Tuning a nanobody against a bacterial OstA-like protein

The target is a bacterial organic solvent tolerance-like N-terminal domain-containing protein.

Target sequence: MISWKLMFYKLLFLILFPLSAFAQEYEITSENIEINTDLNTISYENKVFFSSENIKFSADELKLNQNNDSFTAIGTPIKITFFDGSEFIEGEAEIIQIDSEKLVLSKNVSVIKSGNKINSEKMVVKLKKNDKS

Starting nanobody, numbered sequentially rather than by an antibody scheme: QVQLVESGGGLVQPGGSLRLSCAASGSISSLPIMGWYRQAPGEQRESVASMNRGGSTVYADSVKGRFTISRDNAKNTVALQMNSLKPEDTAVYYCHALGLVGAALFQYWGQGTQVTVSS

Predicted structure:
């Protein structure tokens, strides 16, 4: 039994299927949490705080779809800090949607990038991991 | 199923005031975020003001200091007090609400009320 090649194939298959569930570590806190096991969703309500390596935000409500590890949040506003691939950006929006590929900010979007204020109704940020040295 | 009904639009001279009201009805007792959008002819619809249940607000830069949003959570109503009105405020104003149900974002819209600022 060649453990290296067998372990490599197992890691490759695990990376392909559980990679979306392993794509990022995150923590979510809120005043109220509701778990719906029929829909595989988790609802976080009131004083929501989301934190991961590259994304941190506060919101009024957040829903997690565990089937695809997607997040939808609403706030007045959501205050967010995120890594855009080159620098950490501070911003605001009323709607945030996150999946494994992208961060979407919508409704009254305002960000500060390199000292410039950018206003929009929608902003799409492709998600990339930081390079490691 | 939520229905939003606006009232209070009309014609007003520059510098005047109007108060828009919106009542929400249906099976939901309170909506997380309620607010107002507007759309002028030939332009995209834009958010004007939003308020959560706790009273936190967002205003478009163009209306800050002139418009005031308020809501009554017990009555499921939201209002927009519009002061120091300008011709560029002329638009159809829509009541708007946001909710999250399951894993989905839901938006609710009123029919709109016309606001015209003209001398």
């Amino acid at each position: 039994m060649i453990s290296w090649k067998l372990m490599f194939y197992k890691l490759l298959f695990l990376i392909l299927f559980p990679l979306s569930a392993f794509a990022q570590e995150y923590e979510i806190t809120s005043e109220n949490i509701e778990i719906n096991t029929d829909l595989n969703t988790i609802s976080y309500e009131n004083k929501v705080f989301f934190s991961s390596e590259n994304i941190k935000f506060s919101a009024d409500e957040l829903k997690l779809n565990q089937n695809n590890d997607s997040f939808t949040a609403i706030g007045t506003p959501i205050k967010i800090t995120f890594f855009d691939g080159s620098e950490f950006i501070e911003g605001e929006a009323e709607i945030i949607q996150i999946d494994s590929e992208k961060l979407v900010l919508s409704k009254n979007v305002s960000v500060i990038k390199s000292g410039n204020k950018i206003n929009s109704e929608k902003m799409v940020v492709k998600l990339k991991k930081n390079d490691k040295s | 199923q939520v229905q939003l009904v606006e009232s209070g639009g009309g014609l007003v001279q520059p510098g005047g005031s109007l108060r828009l009201s919106c009542a929400a009805s249906g099976s939901i007792s309170s909506l997380p975020i309620m607010g107002w959008y507007r759309q002028a002819p030939g332009e995209q619809r834009e958010s004007v003001a939003s308020m959560n249940r706790g009273g936190s607000t967002v205003y478009a830069d163009s209306v800050k200091g002139r418009f005031t949003i308020s809501r009554d959570n017990a009555k499921n109503t939201v209002a927009l007090q519009m002061n120091s009105l300008k011709p560029e405020d002329t638009a159809v104003y829509y009541c708007h609400a946001l909710g999250l149900v399951g894993a989905a974002l839901f938006q609710y819209w009123g029919q709109g009320t016309q606001v015209t600022v003209s001398s």

Every structure and change in binding described here is a computed prediction, not a measurement.

The first variant combines S50G and G102N, and there is reason to expect that they weaken binding. In the starting design, our first baseline, Ser50 in CDR2 hydrogen-bonds to the target's Glu94 and Lys107, while Gly102 in CDR3 only grazes the target. Glycine has no hydroxyl to make those bonds, but the variant's binding position is uncertain and either substitution could be responsible.

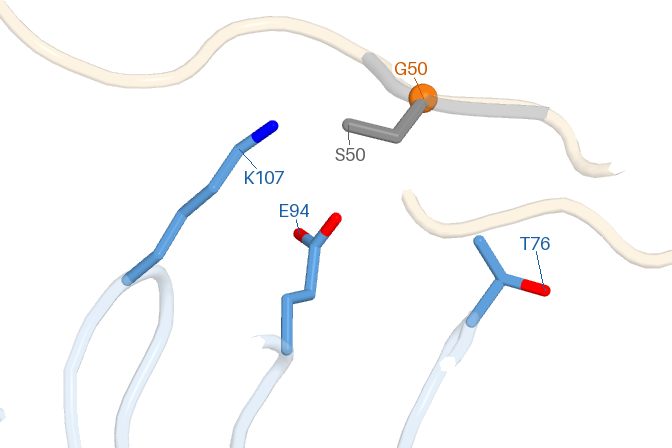
S50G on the baseline's pose, with the old side chain gray, the new residue orange, and target Thr76, Glu94 and Lys107 blue. Each close-up shows one of several predicted models, with close polar atoms joined by dashes; some don't hold up in repeat predictions, and the text doesn't count them.

I33H with L100T is flagged for a predicted loss of affinity. Binder Ile33 rests against target Ile74, Gly75 and Thr76, and binder Leu100 covers target Glu61, Lys63, Thr72 and Ile74. Both replacements are more polar and may sacrifice hydrophobic packing, though no reliable complex emerges to confirm it.

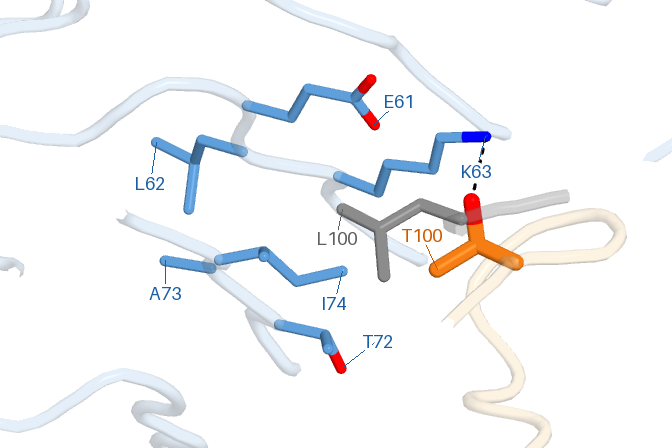
L100T beside target Glu61, Lys63, Thr72 and Ile74.

The computed outcome of V58T with L98W is a less stable complex. Binder Val58 sits among target Thr76, Pro77, Glu94 and Asn108, while binder Leu98 meets target Ile74 and Ile95. Threonine trades a methyl for a hydroxyl, and tryptophan adds considerable bulk. Either might spoil the fit, but the variant cannot be placed with confidence.

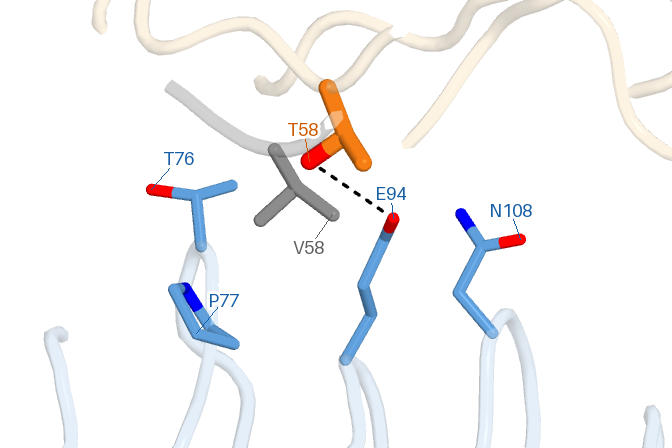
V58T among target Thr76, Pro77, Glu94 and Asn108.

Following S56G and L100V, the nanobody is predicted to bind more weakly. Its Ser56 only brushes target Thr76, whereas its Leu100 spans the patch around target Lys63 and Ile74. Valine remains hydrophobic but may be too short. With paired substitutions and no dependable structure, that is only an inference.

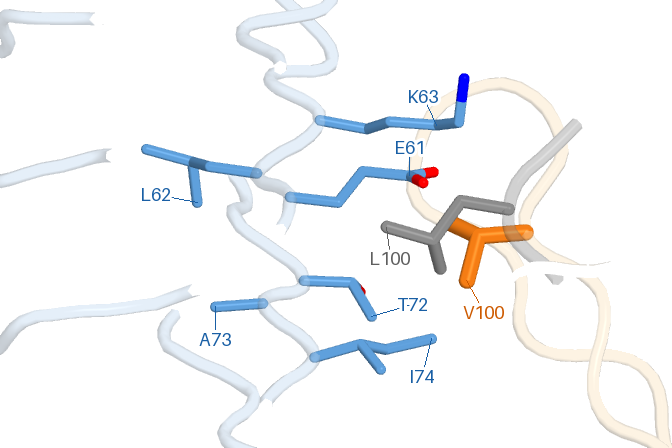
L100V beside target Glu61, Lys63, Thr72 and Ile74.

In this model, S50Y appears to leave the nanobody far worse at binding, with no convincing placement on the target. Tyrosine has a hydroxyl like serine's, but carries it at the end of a large ring. It probably cannot fit where the binder's Ser50 bonds to target Glu94 and Lys107. The starting design remains the baseline.

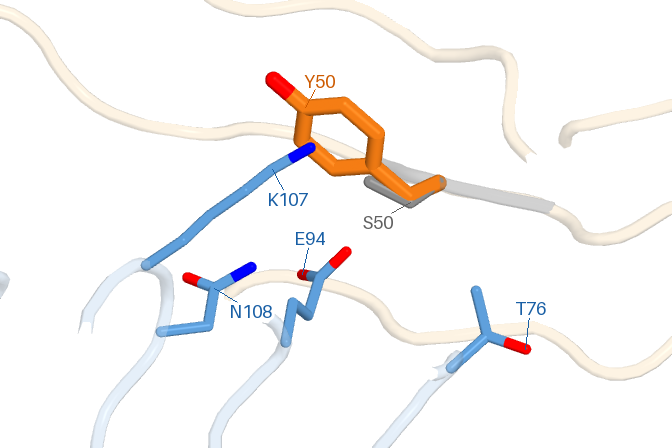
S50Y on the baseline's pose, near target Thr76, Glu94, Lys107 and Asn108.

The variant with P32R and L100Y behaves in the prediction as a greatly improved binder. In CDR1, Pro32 simply lies against target Glu61 and Ile74. Arg32 keeps the Ile74 contact and forms salt bridges with target Glu45 and Glu61, bringing positive charge to an acidic spot. Binder Tyr100 lies on target Lys63 and Thr72, and framework Tyr37 gains hydrogen bonds to target Lys107 and Glu121. The credit cannot be divided here, and both substitutions enter the baseline.

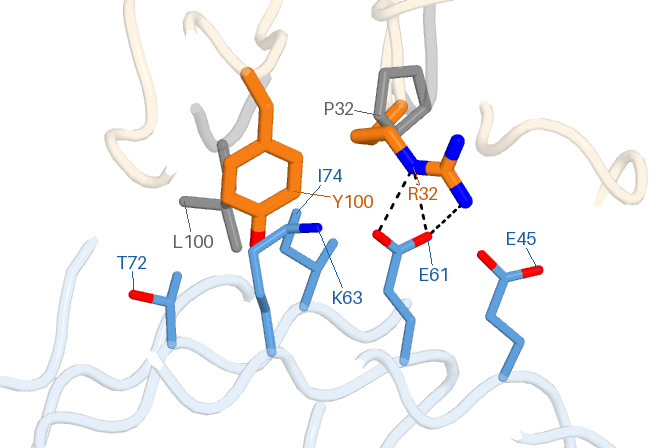
P32R and L100Y near target Glu45, Glu61, Lys63, Thr72 and Ile74, with the old binder laid onto the new pose.

N52S with Y100L can be expected to make binding neither stronger nor weaker. Binder Ser52 still touches target Thr76 but loses asparagine's hydrogen bond to target Asp60. Binder Leu100 keeps target Lys63 and exchanges Thr72 for Ile74. The tie hints that Arg32 supplies much of the previous gain, although these substitutions could offset each other. Neither is kept.

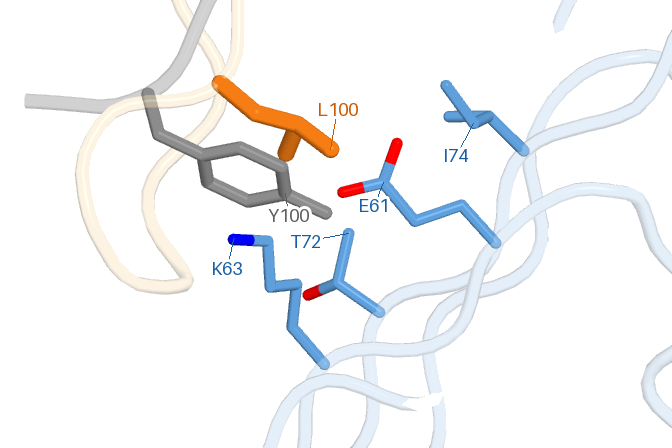
Y100L beside target Glu61, Lys63, Thr72 and Ile74.

A104D with F106Y is flagged for a predicted affinity gain. Neither original CDR3 residue holds a steady contact with the target. Afterward, binder Asp104 just reaches target Asn65, and binder Tyr106 still has no lasting contact. Elsewhere, binder Val58 picks up target Pro77, but the contacts do not really explain the result. Both substitutions are carried forward.

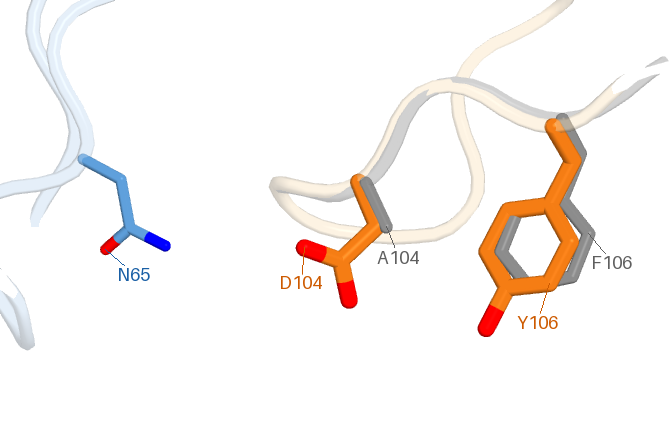
A104D and F106Y with target Asn65.

The modelled outcome of S50D is a complex about as stable as before. Binder Ser50's hydrogen bond to target Glu94 gives way to a salt bridge between Asp50 and target Lys107. However, the new carboxylate also sits near the negative Glu94, so attraction and repulsion may roughly cancel. The baseline keeps serine.

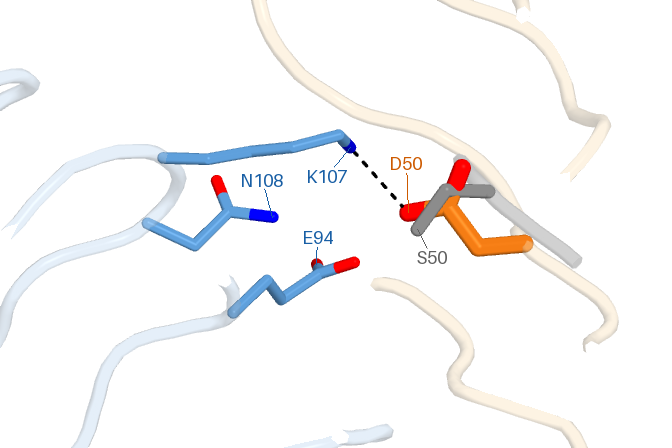
S50D near target Glu94, Lys107 and Asn108.

Following S50L and L105V, the nanobody is predicted to bind far more weakly, and its position becomes uncertain. Leucine cannot replace binder Ser50's hydrogen bond to target Glu94 and, like tyrosine, may crowd the site. Shortening binder Leu105 could also loosen its packing against target Thr72, Ile74 and Ile95. Neither substitution is adopted.

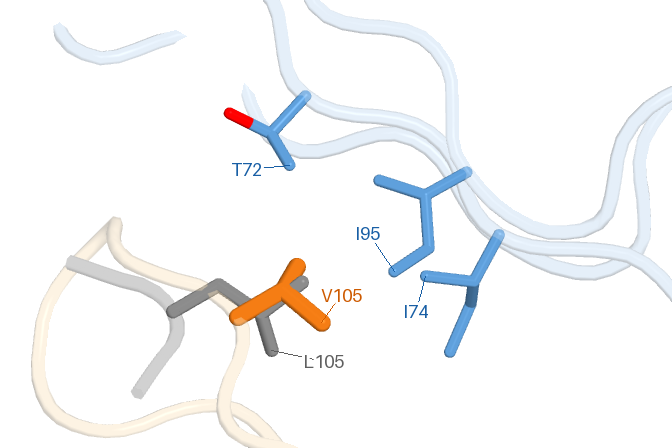
L105V near target Thr72, Ile74 and Ile95.

In this model, Y100R appears to make the nanobody worse at binding. Its Tyr100 lies across target Lys63, Thr72 and Ile74. Arginine gains a salt bridge to target Glu61 and a hydrogen bond to the Thr72 backbone, but leaves Ile74 and brings positive charge close to Lys63. Those costs plausibly outweigh the new bonds, and tyrosine stays.

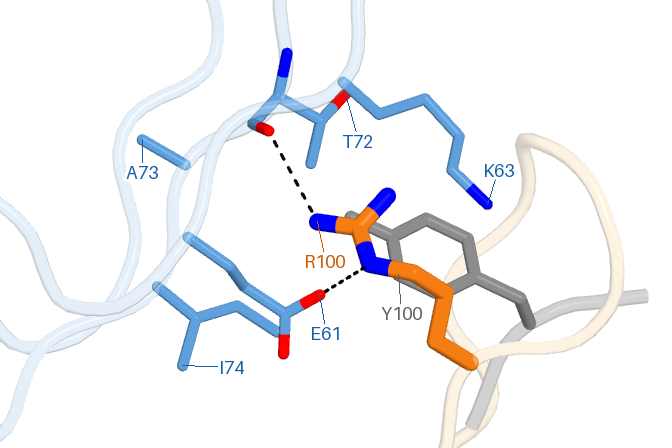
Y100R beside target Glu61, Lys63, Thr72 and Ile74.

Variant G99T behaves as an improved binder in the prediction. Neither glycine nor threonine at this CDR3 position makes steady contact with the target, so no direct interaction explains it. Threonine might restrict the loop's flexibility in a useful way. Elsewhere, binder Ile33 regains target Thr76 and binder Ser47 adds a backbone hydrogen bond with target Glu121, though binder Arg32 now lies near the positive target Lys63. G99T joins the baseline.

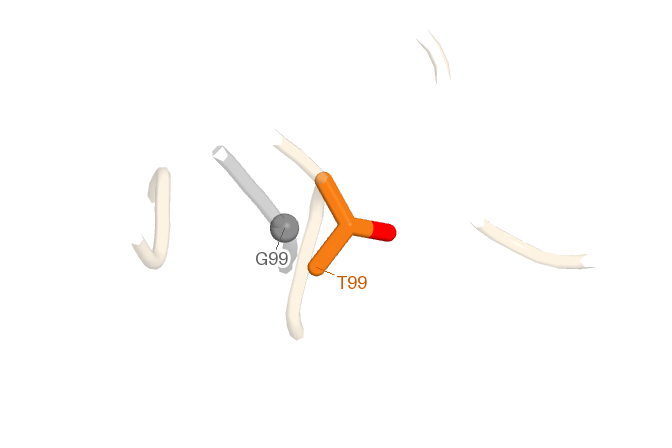
G99T, with no target residue close enough to draw.

There is reason to expect that Y100L with A103V weakens binding. Binder Val103 extends alanine's contact with target Asn65 to Thr41 and Lys63. Meanwhile, binder Leu100 loses both the packing against target Thr72 and the hydrogen bond to its backbone that tyrosine makes in this baseline. Valine's wider contact does not rescue the pair, which is dropped.

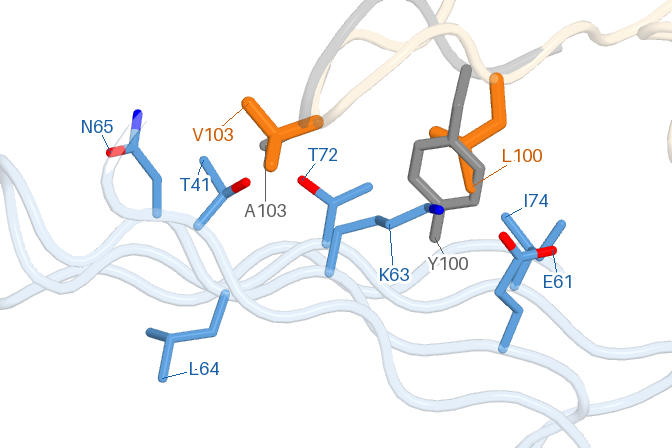
Y100L and A103V near target Thr41, Glu61, Lys63, Asn65, Thr72 and Ile74.

Y100L alone is flagged for a predicted affinity loss. Leucine touches the same target residues as tyrosine, Glu61, Lys63, Thr72 and Ile74, but its side chain cannot hydrogen-bond to the Thr72 backbone. Binder Leu105 also slips off target Thr72 and Ile74. Tyrosine's advantage may lie in combining packing with that bond, which was absent from the baseline when Y100L with N52S gave a tie.

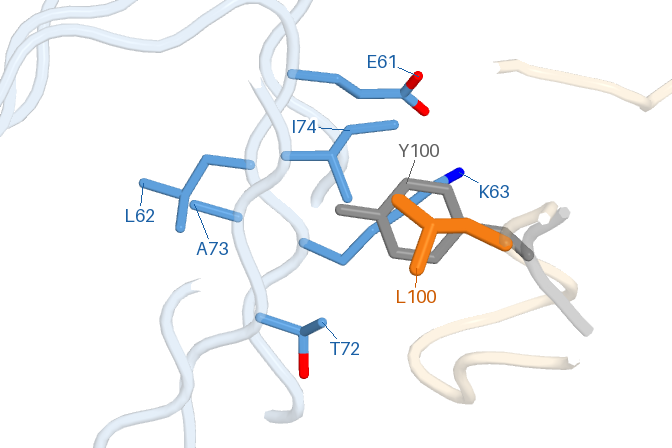
Y100L beside target Glu61, Leu62, Lys63, Thr72, Ala73 and Ile74.

The computed outcome of T57R with V58Q is a far less stable complex. In the baseline's CDR2, Thr57 only skims target Thr76, while Val58 nestles among target Thr76, Pro77, Glu94 and Asn108. Glutamine is longer and more polar than valine and may fit that spot poorly, and arginine adds bulk and charge next door. The variant has no reliable position on the target, so the cause remains uncertain, and the baseline stands.

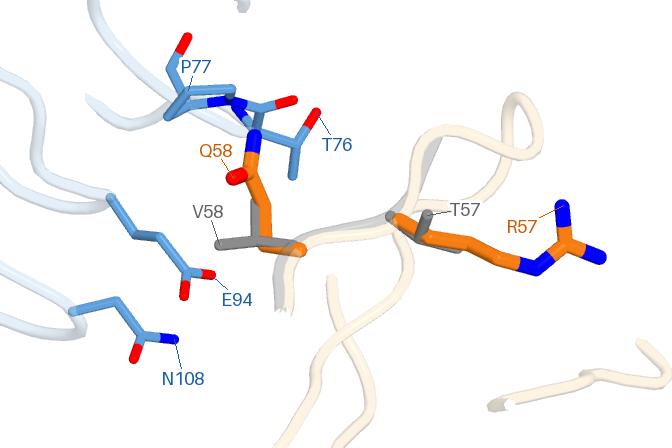
T57R and V58Q on the baseline's pose, near target Thr76, Pro77, Glu94 and Asn108.

The best design carries P32R, G99T, L100Y, A104D and F106Y. Its interface is confidently modelled, and it is predicted to bind far better than the starting nanobody.

Final sequence: QVQLVESGGGLVQPGGSLRLSCAASGSISSLRIMGWYRQAPGEQRESVASMNRGGSTVYADSVKGRFTISRDNAKNTVALQMNSLKPEDTAVYYCHALTYVGADLYQYWGQGTQVTVSS

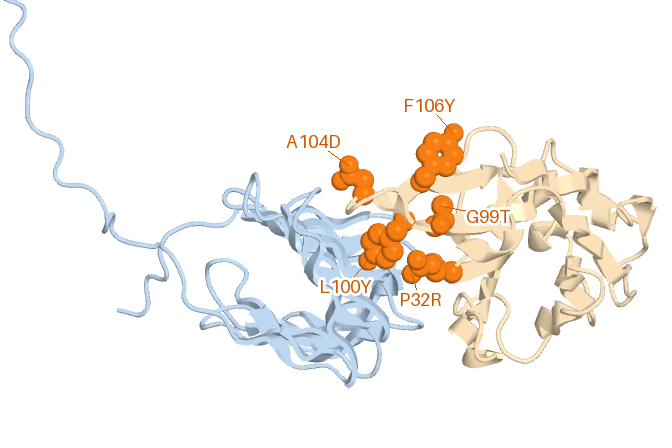
The final complex, with the target pale blue, the binder pale orange, and side chains that differ from the start as orange spheres.

Against this target, the predictions favor hydrophobic cover for the strand surface around its Thr72, Ile74 and Ile95, supplied by the binder's Leu98, Tyr100 and Leu105. In the final setting, position 100 does best with tyrosine, which offers both a ring and a hydroxyl. Arginine at binder position 32 appears well matched to target Glu61, though it was never tested alone.

In CDR2, the predictions favor a small polar residue at position 50, facing target Glu94 and Lys107. Binder Asn52 bonds to target Asp60 and Thr76, and compact binder Val58 fits against target Thr76 and Pro77. The framework contributes too: Tyr37 and Ser47 share hydrogen bonding to target Lys107, Asn108 and Glu121, while binder Asp61 pairs with target Lys117. Binder Thr99 and the Asp104 and Tyr106 pair are favored despite little or no direct contact.

The predictions argue most clearly against bulk at binder position 50 and arginine at 100. Short side chains at 100 or 105 and polar ones at 33 or 58 also look unfavorable, but that evidence comes only from paired substitutions.